# Side-chain swaps in a nanobody against the E9imm peptide

The target is the E9imm peptide from Thermoactinomyces: MDKFIKSKEELIVTVRKLINVEFSEEEETEILSLLEKSVPDFKELMRLIYWSDNKLTPEEIVEKVLRYQPIIIPPPSDD

The starting nanobody, numbered sequentially along its chain: EVQLVESGGGLVQPGGSLRLSCTTSTSLFGIFIVGWYRQAPGKQRELVASIFEDDEPYYADSMKGRFTISRDNARNTVFLEMNNLTTEDTAVYYCNALYELRGGSFRSYWGQGTQVTVSS

Folding the sequences together gives this model.
């Protein structure tokens, strides 16, 4: 599968699927490798996913992880 | 390749206790997270408890003080101690280990599951 995590929206969907245990064991291994390459702090992401009493949505988890990194996302230049 | 074997399941009366074990085929060194999950008939698999590399445990709200997760690195084993069991705890229980491999890769491994049945 040539699927790469290239957007925030795709990342959110992927996190939701991990939380809900929707991947097969083989798919999960590939997805974890892609997540590791796609997020700056993969360990923080996984801690949030396995922290069941945290009650963050997949979107909130992704936003939290992306906020704490010196990032490749271009800064907004408009406005 | 890491293999996980669950044990300790069985038939228990309501109010009883069981201790589940998840024994790994290799050292617990390199484990980032171990999670215990369960799947009841007709339901999705759900996280019950997890324990992280620093031994910090987390529990699903529905397990409120009835379950305890722990690990014994010398025996390569993670335990789930379940107390005050009810029929709603009847399920197949699975362990899942997320390993950090050399080079920063991560791998997830699942056990085959152990049946817990709470019935009079």
């Amino acid at each position: 599968m040539d699927k790469f995590i290239k957007s925030k929206e795709e990342l959110i969907v992927t996190v939701r699927k991990l939380i809900n245990v929707e991947f097969s064991e083989e798919e999960e291994t590939e997805i974890l490798s892609l997540l590791e390459k796609s997020v700056p702090d993969f360990k923080e992401l996984m801690r949030l996913i396995y922290w069941s009493d945290n009650k963050l949505t997949p979107e909130e988890i992704v936003e939290k992880v992306l906020r704490y990194q010196p990032i490749i996302i271009p800064p907004p230049s408009d406005d | 390749e890491v293999q996980l074997v669950e044990s300790g399941g069985g038939l228990v009366q309501p109010g009883g206790s069981l201790r589940l074990s998840c024994t790994t085929s290799t050292s617990l060194f390199g484990i980032f997270i171990v999670g215990w999950y369960r799947q009841a008939p007709g339901k999705q698999r759900e996280l019950v408890a997890s324990i992280f590399e620093d031994d910090e445990p987390y529990y699903a709200d529905s397990m409120k003080g009835r379950f305890t997760i722990s690990r014994d690195n010398a025996r390569n084993t993670v335990f789930l101690e379940m107390n005050n069991l009810t029929t709603e705890d009847t399920a197949v229980y699975y362990c899942n280990a997320l390993y950090e491999l050399r080079g920063g890769s991560f791998r997830s491994y699942w056990g085959q599951g152990t049946q817990v049945t709470v019935s009079s």

Every structure here is computed, and every change in binding is a prediction rather than a measurement.

1. Is the F106L variant a gain, a loss or neutral for binding? A predicted loss. In the starting nanobody, our working design, F106 of CDR3 rests against the target's F42 and K43. With leucine there, the binder cannot be placed reliably on the target. A broad, flat ring probably covers this helical patch better than a smaller, branched side chain does.

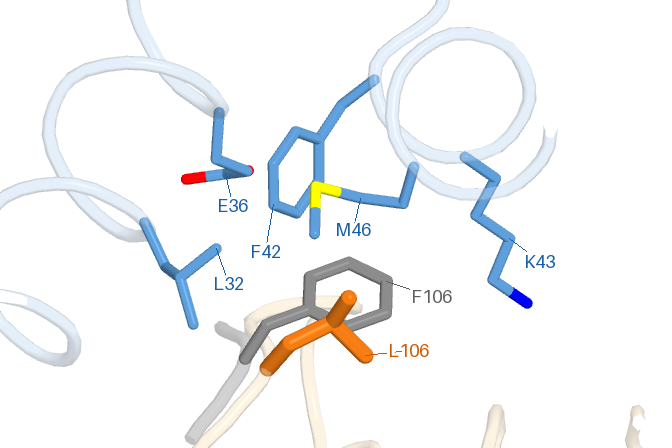
F106L beside target F42, K43 and M46, with the old side chain gray, the new one orange and target residues blue. These views use one predicted model apiece and draw its polar contacts as dashes; the text follows the consensus of the predictions, so the two can differ.

2. Does N96V+S108E compromise binding? Yes, severely, according to the prediction. In CDR3, N96 hydrogen-bonds to target Y50 and S108 to target E28, and the variant has no dependable bound arrangement. Valine has no polar group to offer, and glutamate would bring a negative charge up to another. Either could hurt, and this pair cannot tell us which does.

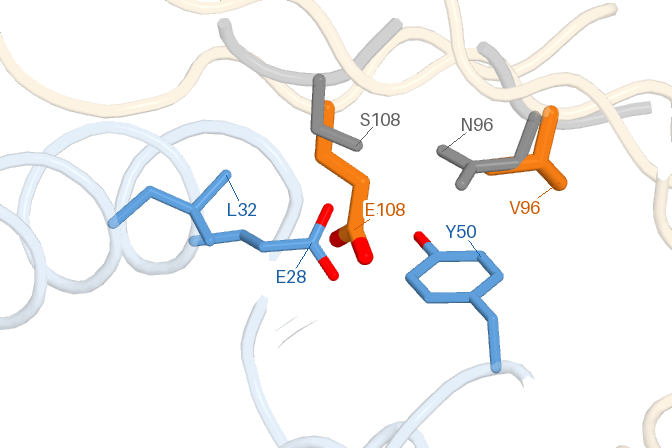
N96V+S108E laid onto the working design's pose, near target E28, L32 and Y50.

3. Does F52I+Y58F bind more tightly than the working design? No, modelled binding is far weaker. The binder's F52 lies against target R47 and Y50, and its Y58 against target W51. These CDR2 swaps remove a ring at one position and a hydroxyl at the other, leaving the docking uncertain. Both look mild, but we cannot divide the blame between them.

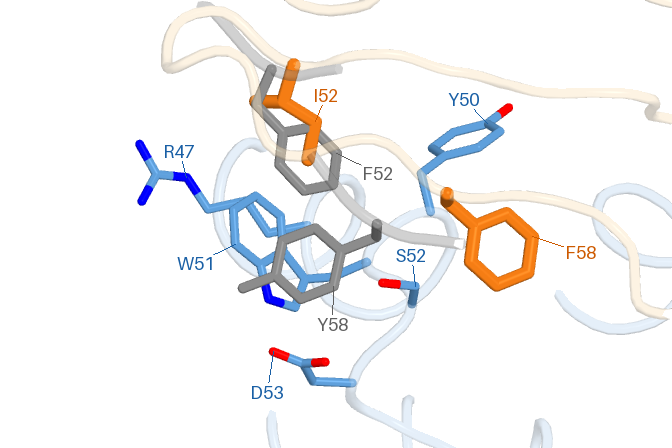
F52I+Y58F with target R47, Y50, W51, S52 and D53.

4. Is E53D bad news for binding? Yes, the prediction is very bad news. The binder's E53, in CDR2, only grazes target K43, and aspartate keeps the charge while shortening the side chain by one carbon. Yet no convincing complex emerges. So faint a contact does not explain so large a loss.

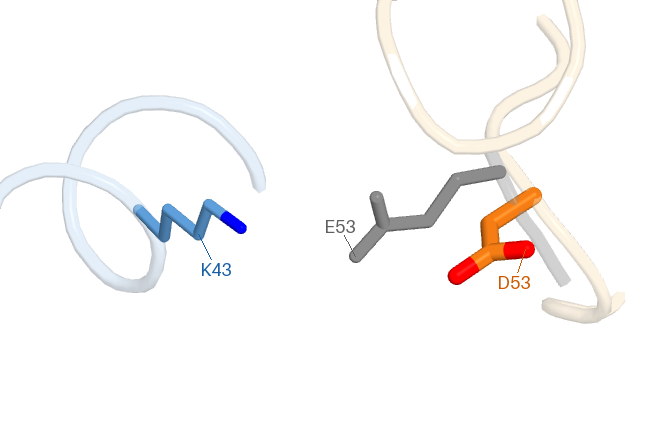
E53D laid onto the working design's pose, near target K43.

5. Is Y58I+F106I likely to strengthen binding? No, it is expected to weaken it greatly. The binder gives up the ring that meets target W51 and the ring that meets target F42 and K43, and its placement becomes unreliable. The result fits the earlier loss with leucine at 106, although the swap at 58 may contribute too.

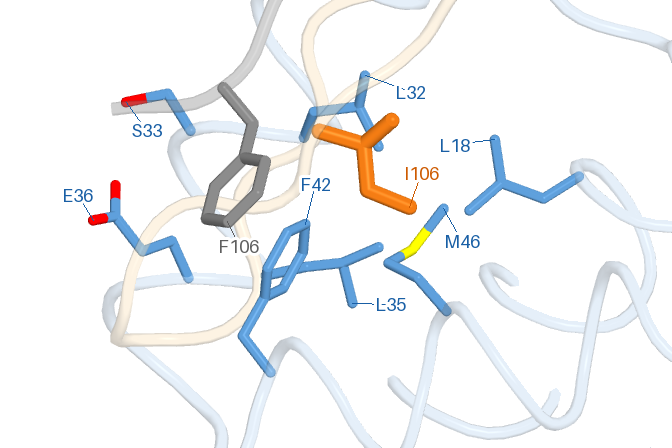
The F106I swap laid onto the working design's pose, among target residues including L32, F42 and M46.

6. Suppose L98F were present: would the nanobody be a poorer binder? Yes, a much poorer one in the model. L98 in CDR3 sits against target M46, and phenylalanine yields no trustworthy fit. Both side chains are hydrophobic, so the likelier trouble is shape: a rigid ring may be too bulky for the space that leucine fills.

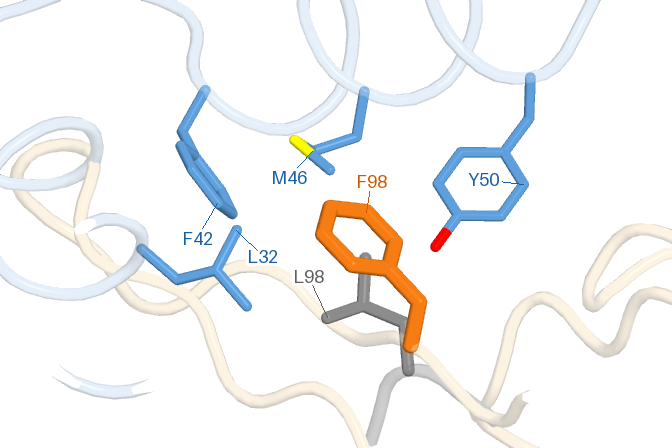
L98F laid onto the working design's pose, with target L32, F42, M46 and Y50.

7. Where does E100H fall: gain, loss or neutral? It is a large computed loss. E100 in CDR3 forms a salt bridge with target K43, whereas the histidine variant finds no clear way to dock. Histidine is mostly uncharged at neutral pH, so it presumably cannot replace the attraction between glutamate and lysine.

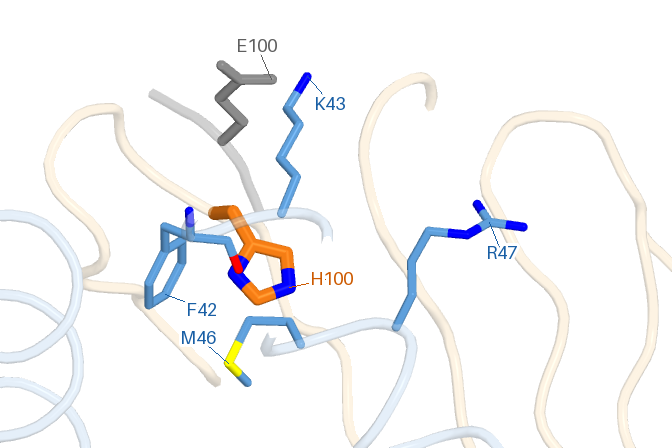
E100H laid onto the working design's pose, with target F42, K43, M46 and R47.

8. Is binding compromised by N96M? Yes, it is predicted to suffer. Methionine replaces the amide that hydrogen-bonds to target Y50, and the binder's position is no longer well defined. With this swap made alone, we have better grounds to infer that position 96 prefers a side chain able to make a polar contact.

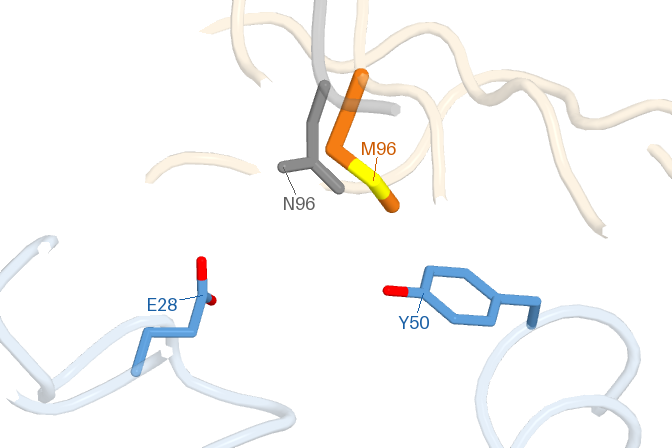
N96M with target E28 and Y50.

9. Does Y58Q hold the target more tightly than the working design? No, its predicted hold is much weaker. Tyrosine leans on target W51, in the loop that follows a helix, and glutamine gives no credible bound structure. A long, flexible amide may give up the ring's contact without fitting anything in return.

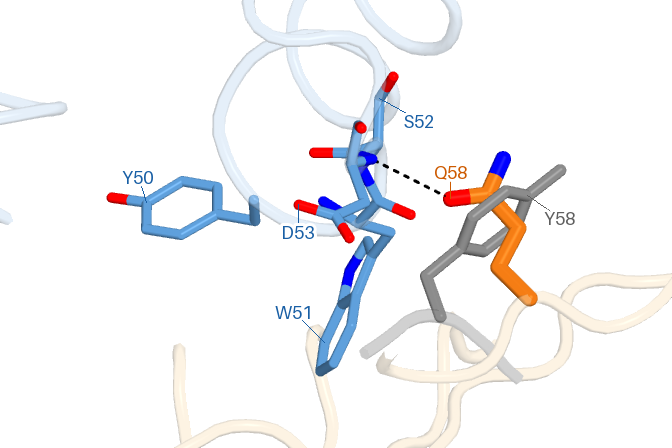
Y58Q with target Y50, W51, S52 and D53.

10. Should we take E56T as bad news? Yes, computed binding falls sharply. E56 in CDR2 makes a salt bridge with target R47, and with threonine the complex is unresolved. Threonine is shorter and neutral, so the lost charge pair is a plausible cause, even though the binder's D54 remains available to that arginine.

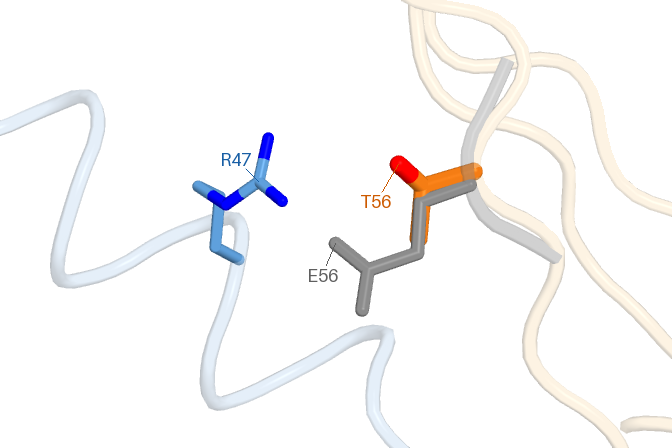
E56T laid onto the working design's pose, near target R47.

11. Is stronger binding likely with F52V+Y58A? No, weaker binding is predicted. The binder's V52 touches target R47 and W51 but misses Y50, which the phenylalanine reached, while A58 still touches target W51. Binder D54 also loses its salt bridge to target R47, and binder Y59 its backbone hydrogen bond to target S52. Trimming both rings seems to loosen CDR2, though neither swap is isolated.

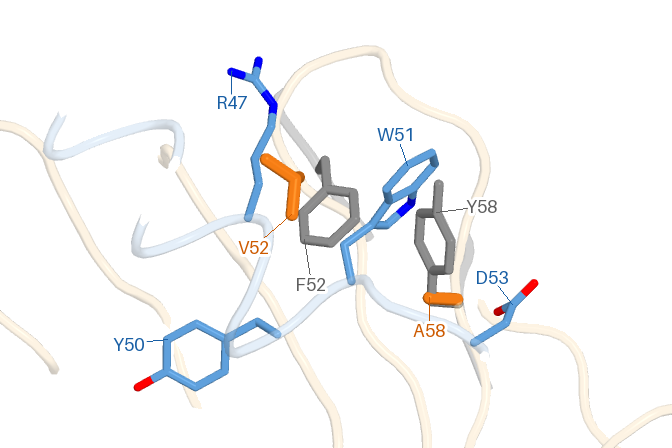
F52V+Y58A with target R47, Y50, W51 and D53.

12. With F32S in place, would we have a poorer binder? Yes, far poorer by prediction. F32 in CDR1 spreads across target K43, M46 and R47, and serine leaves the binder without a settled position. Lysine and arginine have long hydrocarbon stems beneath their charges. A ring can cover these along with the methionine, and serine is probably too small and polar to do so.

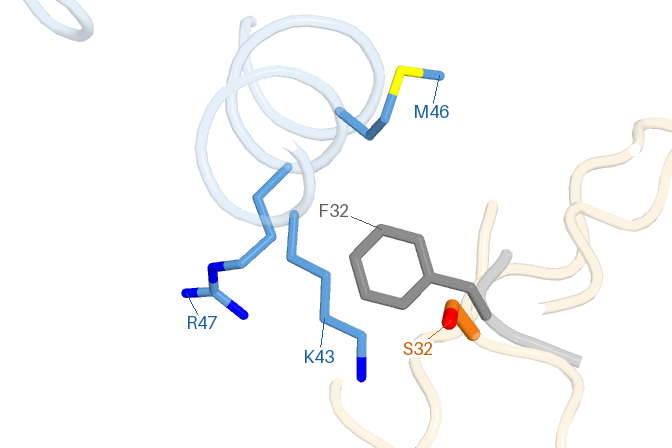
F32S with target K43, M46 and R47.

13. How should we classify Y59I+N96R: gain, loss or neutral? Neutral, as modelled. The binder's R96 trades the hydrogen bond to target Y50 for a salt bridge with target E28. In CDR2, I59 lacks the backbone hydrogen bond that Y59 made to target S52, while framework K64 gains a salt bridge with target D53. The gains and losses may roughly cancel, and the working design stays as it is.

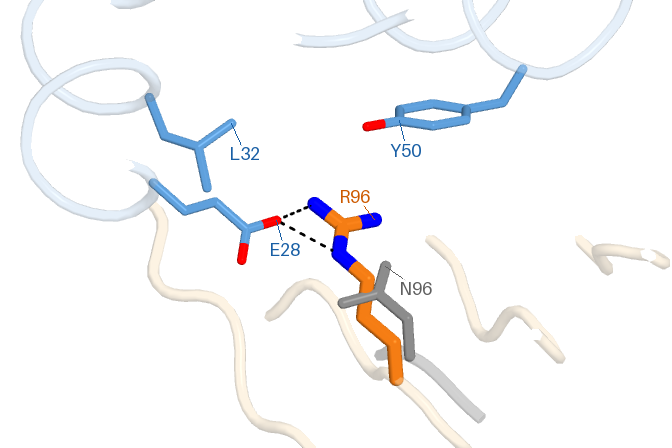
The N96R swap with target E28, L32 and Y50.

14. Does S105N compromise binding? No, predicted binding is intact and about the same. Serine and asparagine alike only brush target E36 from CDR3, which may be why the swap matters little. Elsewhere, binder Y58 gains a hydrogen bond to the backbone of target W51, binder A60 meets target D53, and binder Y59 loses its bond to target S52. The swap is not kept.

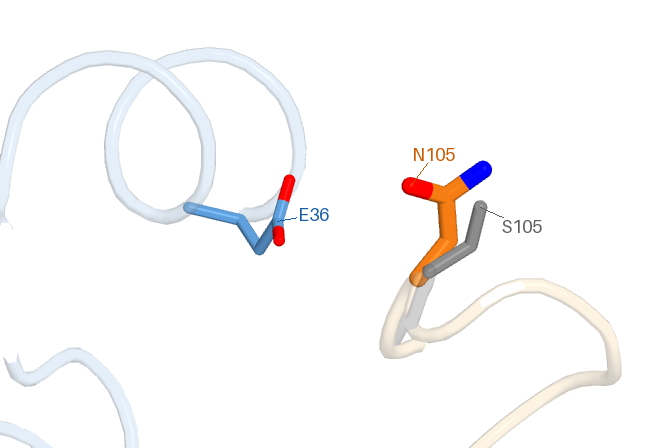
S105N near target E36.

15. Does Y58S bind more tightly than the working design? Yes, far more tightly in the prediction. Serine keeps contact with target W51 and adds a hydrogen bond to the backbone of target S52. Binder E56 now rests against W51 too, although the D54 salt bridge to target R47 and the Y59 bond to target S52 disappear. A short side chain with a hydroxyl seems to suit this loop: glutamine may be too long, and alanine cannot make that bond. This variant becomes the working design.

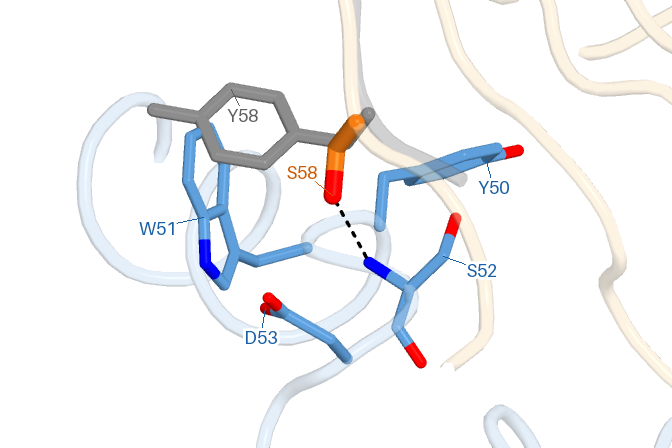
Y58S with target Y50, W51, S52 and D53.

16. Is S50R+S58Y bad news for the binder? Yes, a steep drop in binding is predicted. The binder's S50, in CDR2, nestles against target Y50 and hydrogen-bonds to its backbone and to target S52, while S58 touches target W51 and bonds to the S52 backbone. With both enlarged, no reliable complex forms in the model. Restoring tyrosine undoes the previous gain, and arginine may add crowding, but its share is unknown.

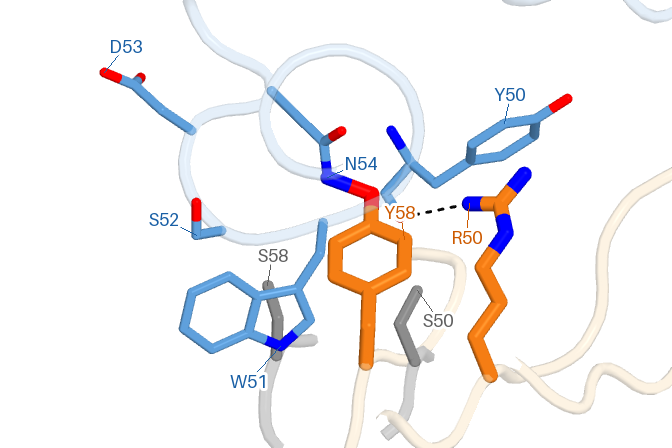
S50R+S58Y with target Y50, W51, S52, D53 and N54.

17. Is E53D likely to strengthen binding now that S58 is present? No, it is again expected to weaken it greatly. The binder's E53 has no lasting contact with the target in this working design, yet aspartate makes the docking doubtful. The contacts offer no explanation, though an effect on the shape of CDR2 is conceivable.

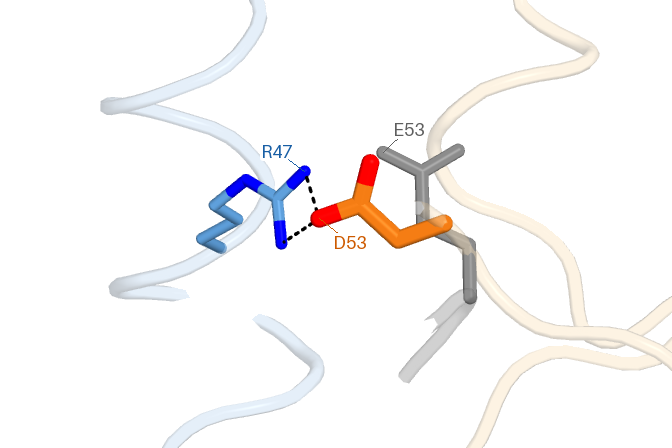
E53D near target R47.

18. Suppose we add P57T+F106W: is the binder poorer? No, it is predicted to be better. W106 lies against target F42 and K43 as phenylalanine did, and T57 in CDR2, like proline, only skims target W51. Binder E53 and D54 gain salt bridges with target R47, and binder L98 reaches target L32. A larger ring may cover more surface, or removing proline may let CDR2 adjust, so the credit belongs to the pair. Both swaps enter the working design.

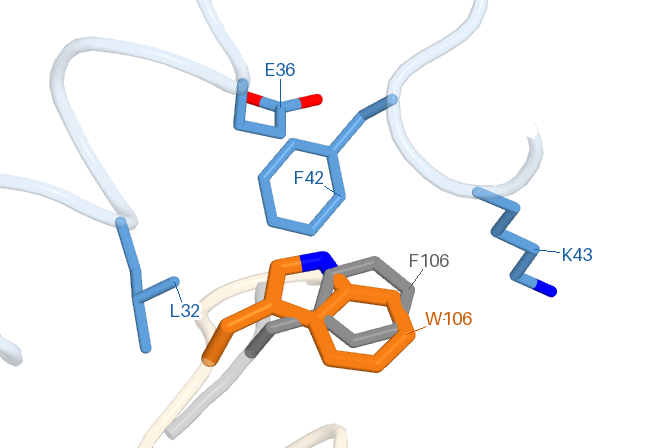
The F106W swap with target L32, E36, F42 and K43.

19. Is Y99L a gain, a loss or neutral? A large predicted loss. Y99 in CDR3 makes no consistent contact with the target, but with leucine the binder cannot be positioned with any assurance. Interface contacts do not account for this. Perhaps the tyrosine supports the loop that presents binder L98 and E100.

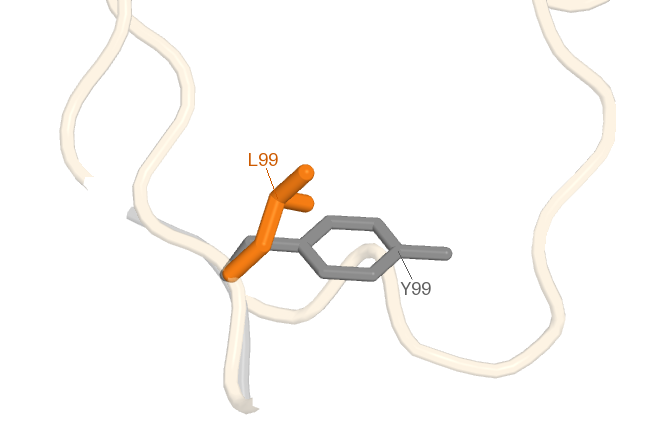
Y99L, with no target residue close enough to be drawn.

The best design overall is variant 18, which carries P57T+Y58S+F106W. It is predicted to bind far better than the starting nanobody, with moderate confidence in its modelled interface.

Its sequence is: EVQLVESGGGLVQPGGSLRLSCTTSTSLFGIFIVGWYRQAPGKQRELVASIFEDDETSYADSMKGRFTISRDNARNTVFLEMNNLTTEDTAVYYCNALYELRGGSWRSYWGQGTQVTVSS

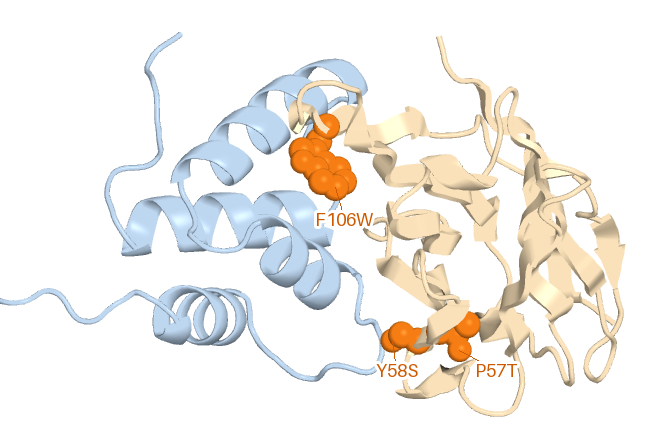
The final complex, with the target pale blue, the binder pale orange and the side chains that differ from the start as orange spheres.

What, then, does this target want? Along its helical stretch from F42 to Y50, the predictions favor hydrophobic cover combined with negative charge. The binder supplies rings at 32, 52 and 106, and a leucine at 98 against target L32 and M46. Its E100 pairs with target K43, and its E53, D54 and E56 gather around target R47.

At the target's W51, S52 and D53 loop, the predictions favor a small hydrogen-bonding side chain. Serine at binder position 58 gives the clearest single gain, and in the final model it bonds to the backbone of target S52 and D53. Nearby, binder S50 bonds to the backbone of target Y50, and binder K64 pairs with target D53. Position 96 does best with a polar partner for the target, such as asparagine for Y50. Binder S108 and W110 hydrogen-bond to target E28, and the framework's Y37 and W110 meet target V21, though none of these is tested alone.

The predictions argue against serine at binder position 32, an aliphatic side chain at 106, a ring at 98, glutamine at 58, methionine at 96, and removing the acid at 56 or 100. They also favor keeping the binder's E53 and Y99, where modest swaps bring large computed losses even when the original side chain has little or no contact with the target.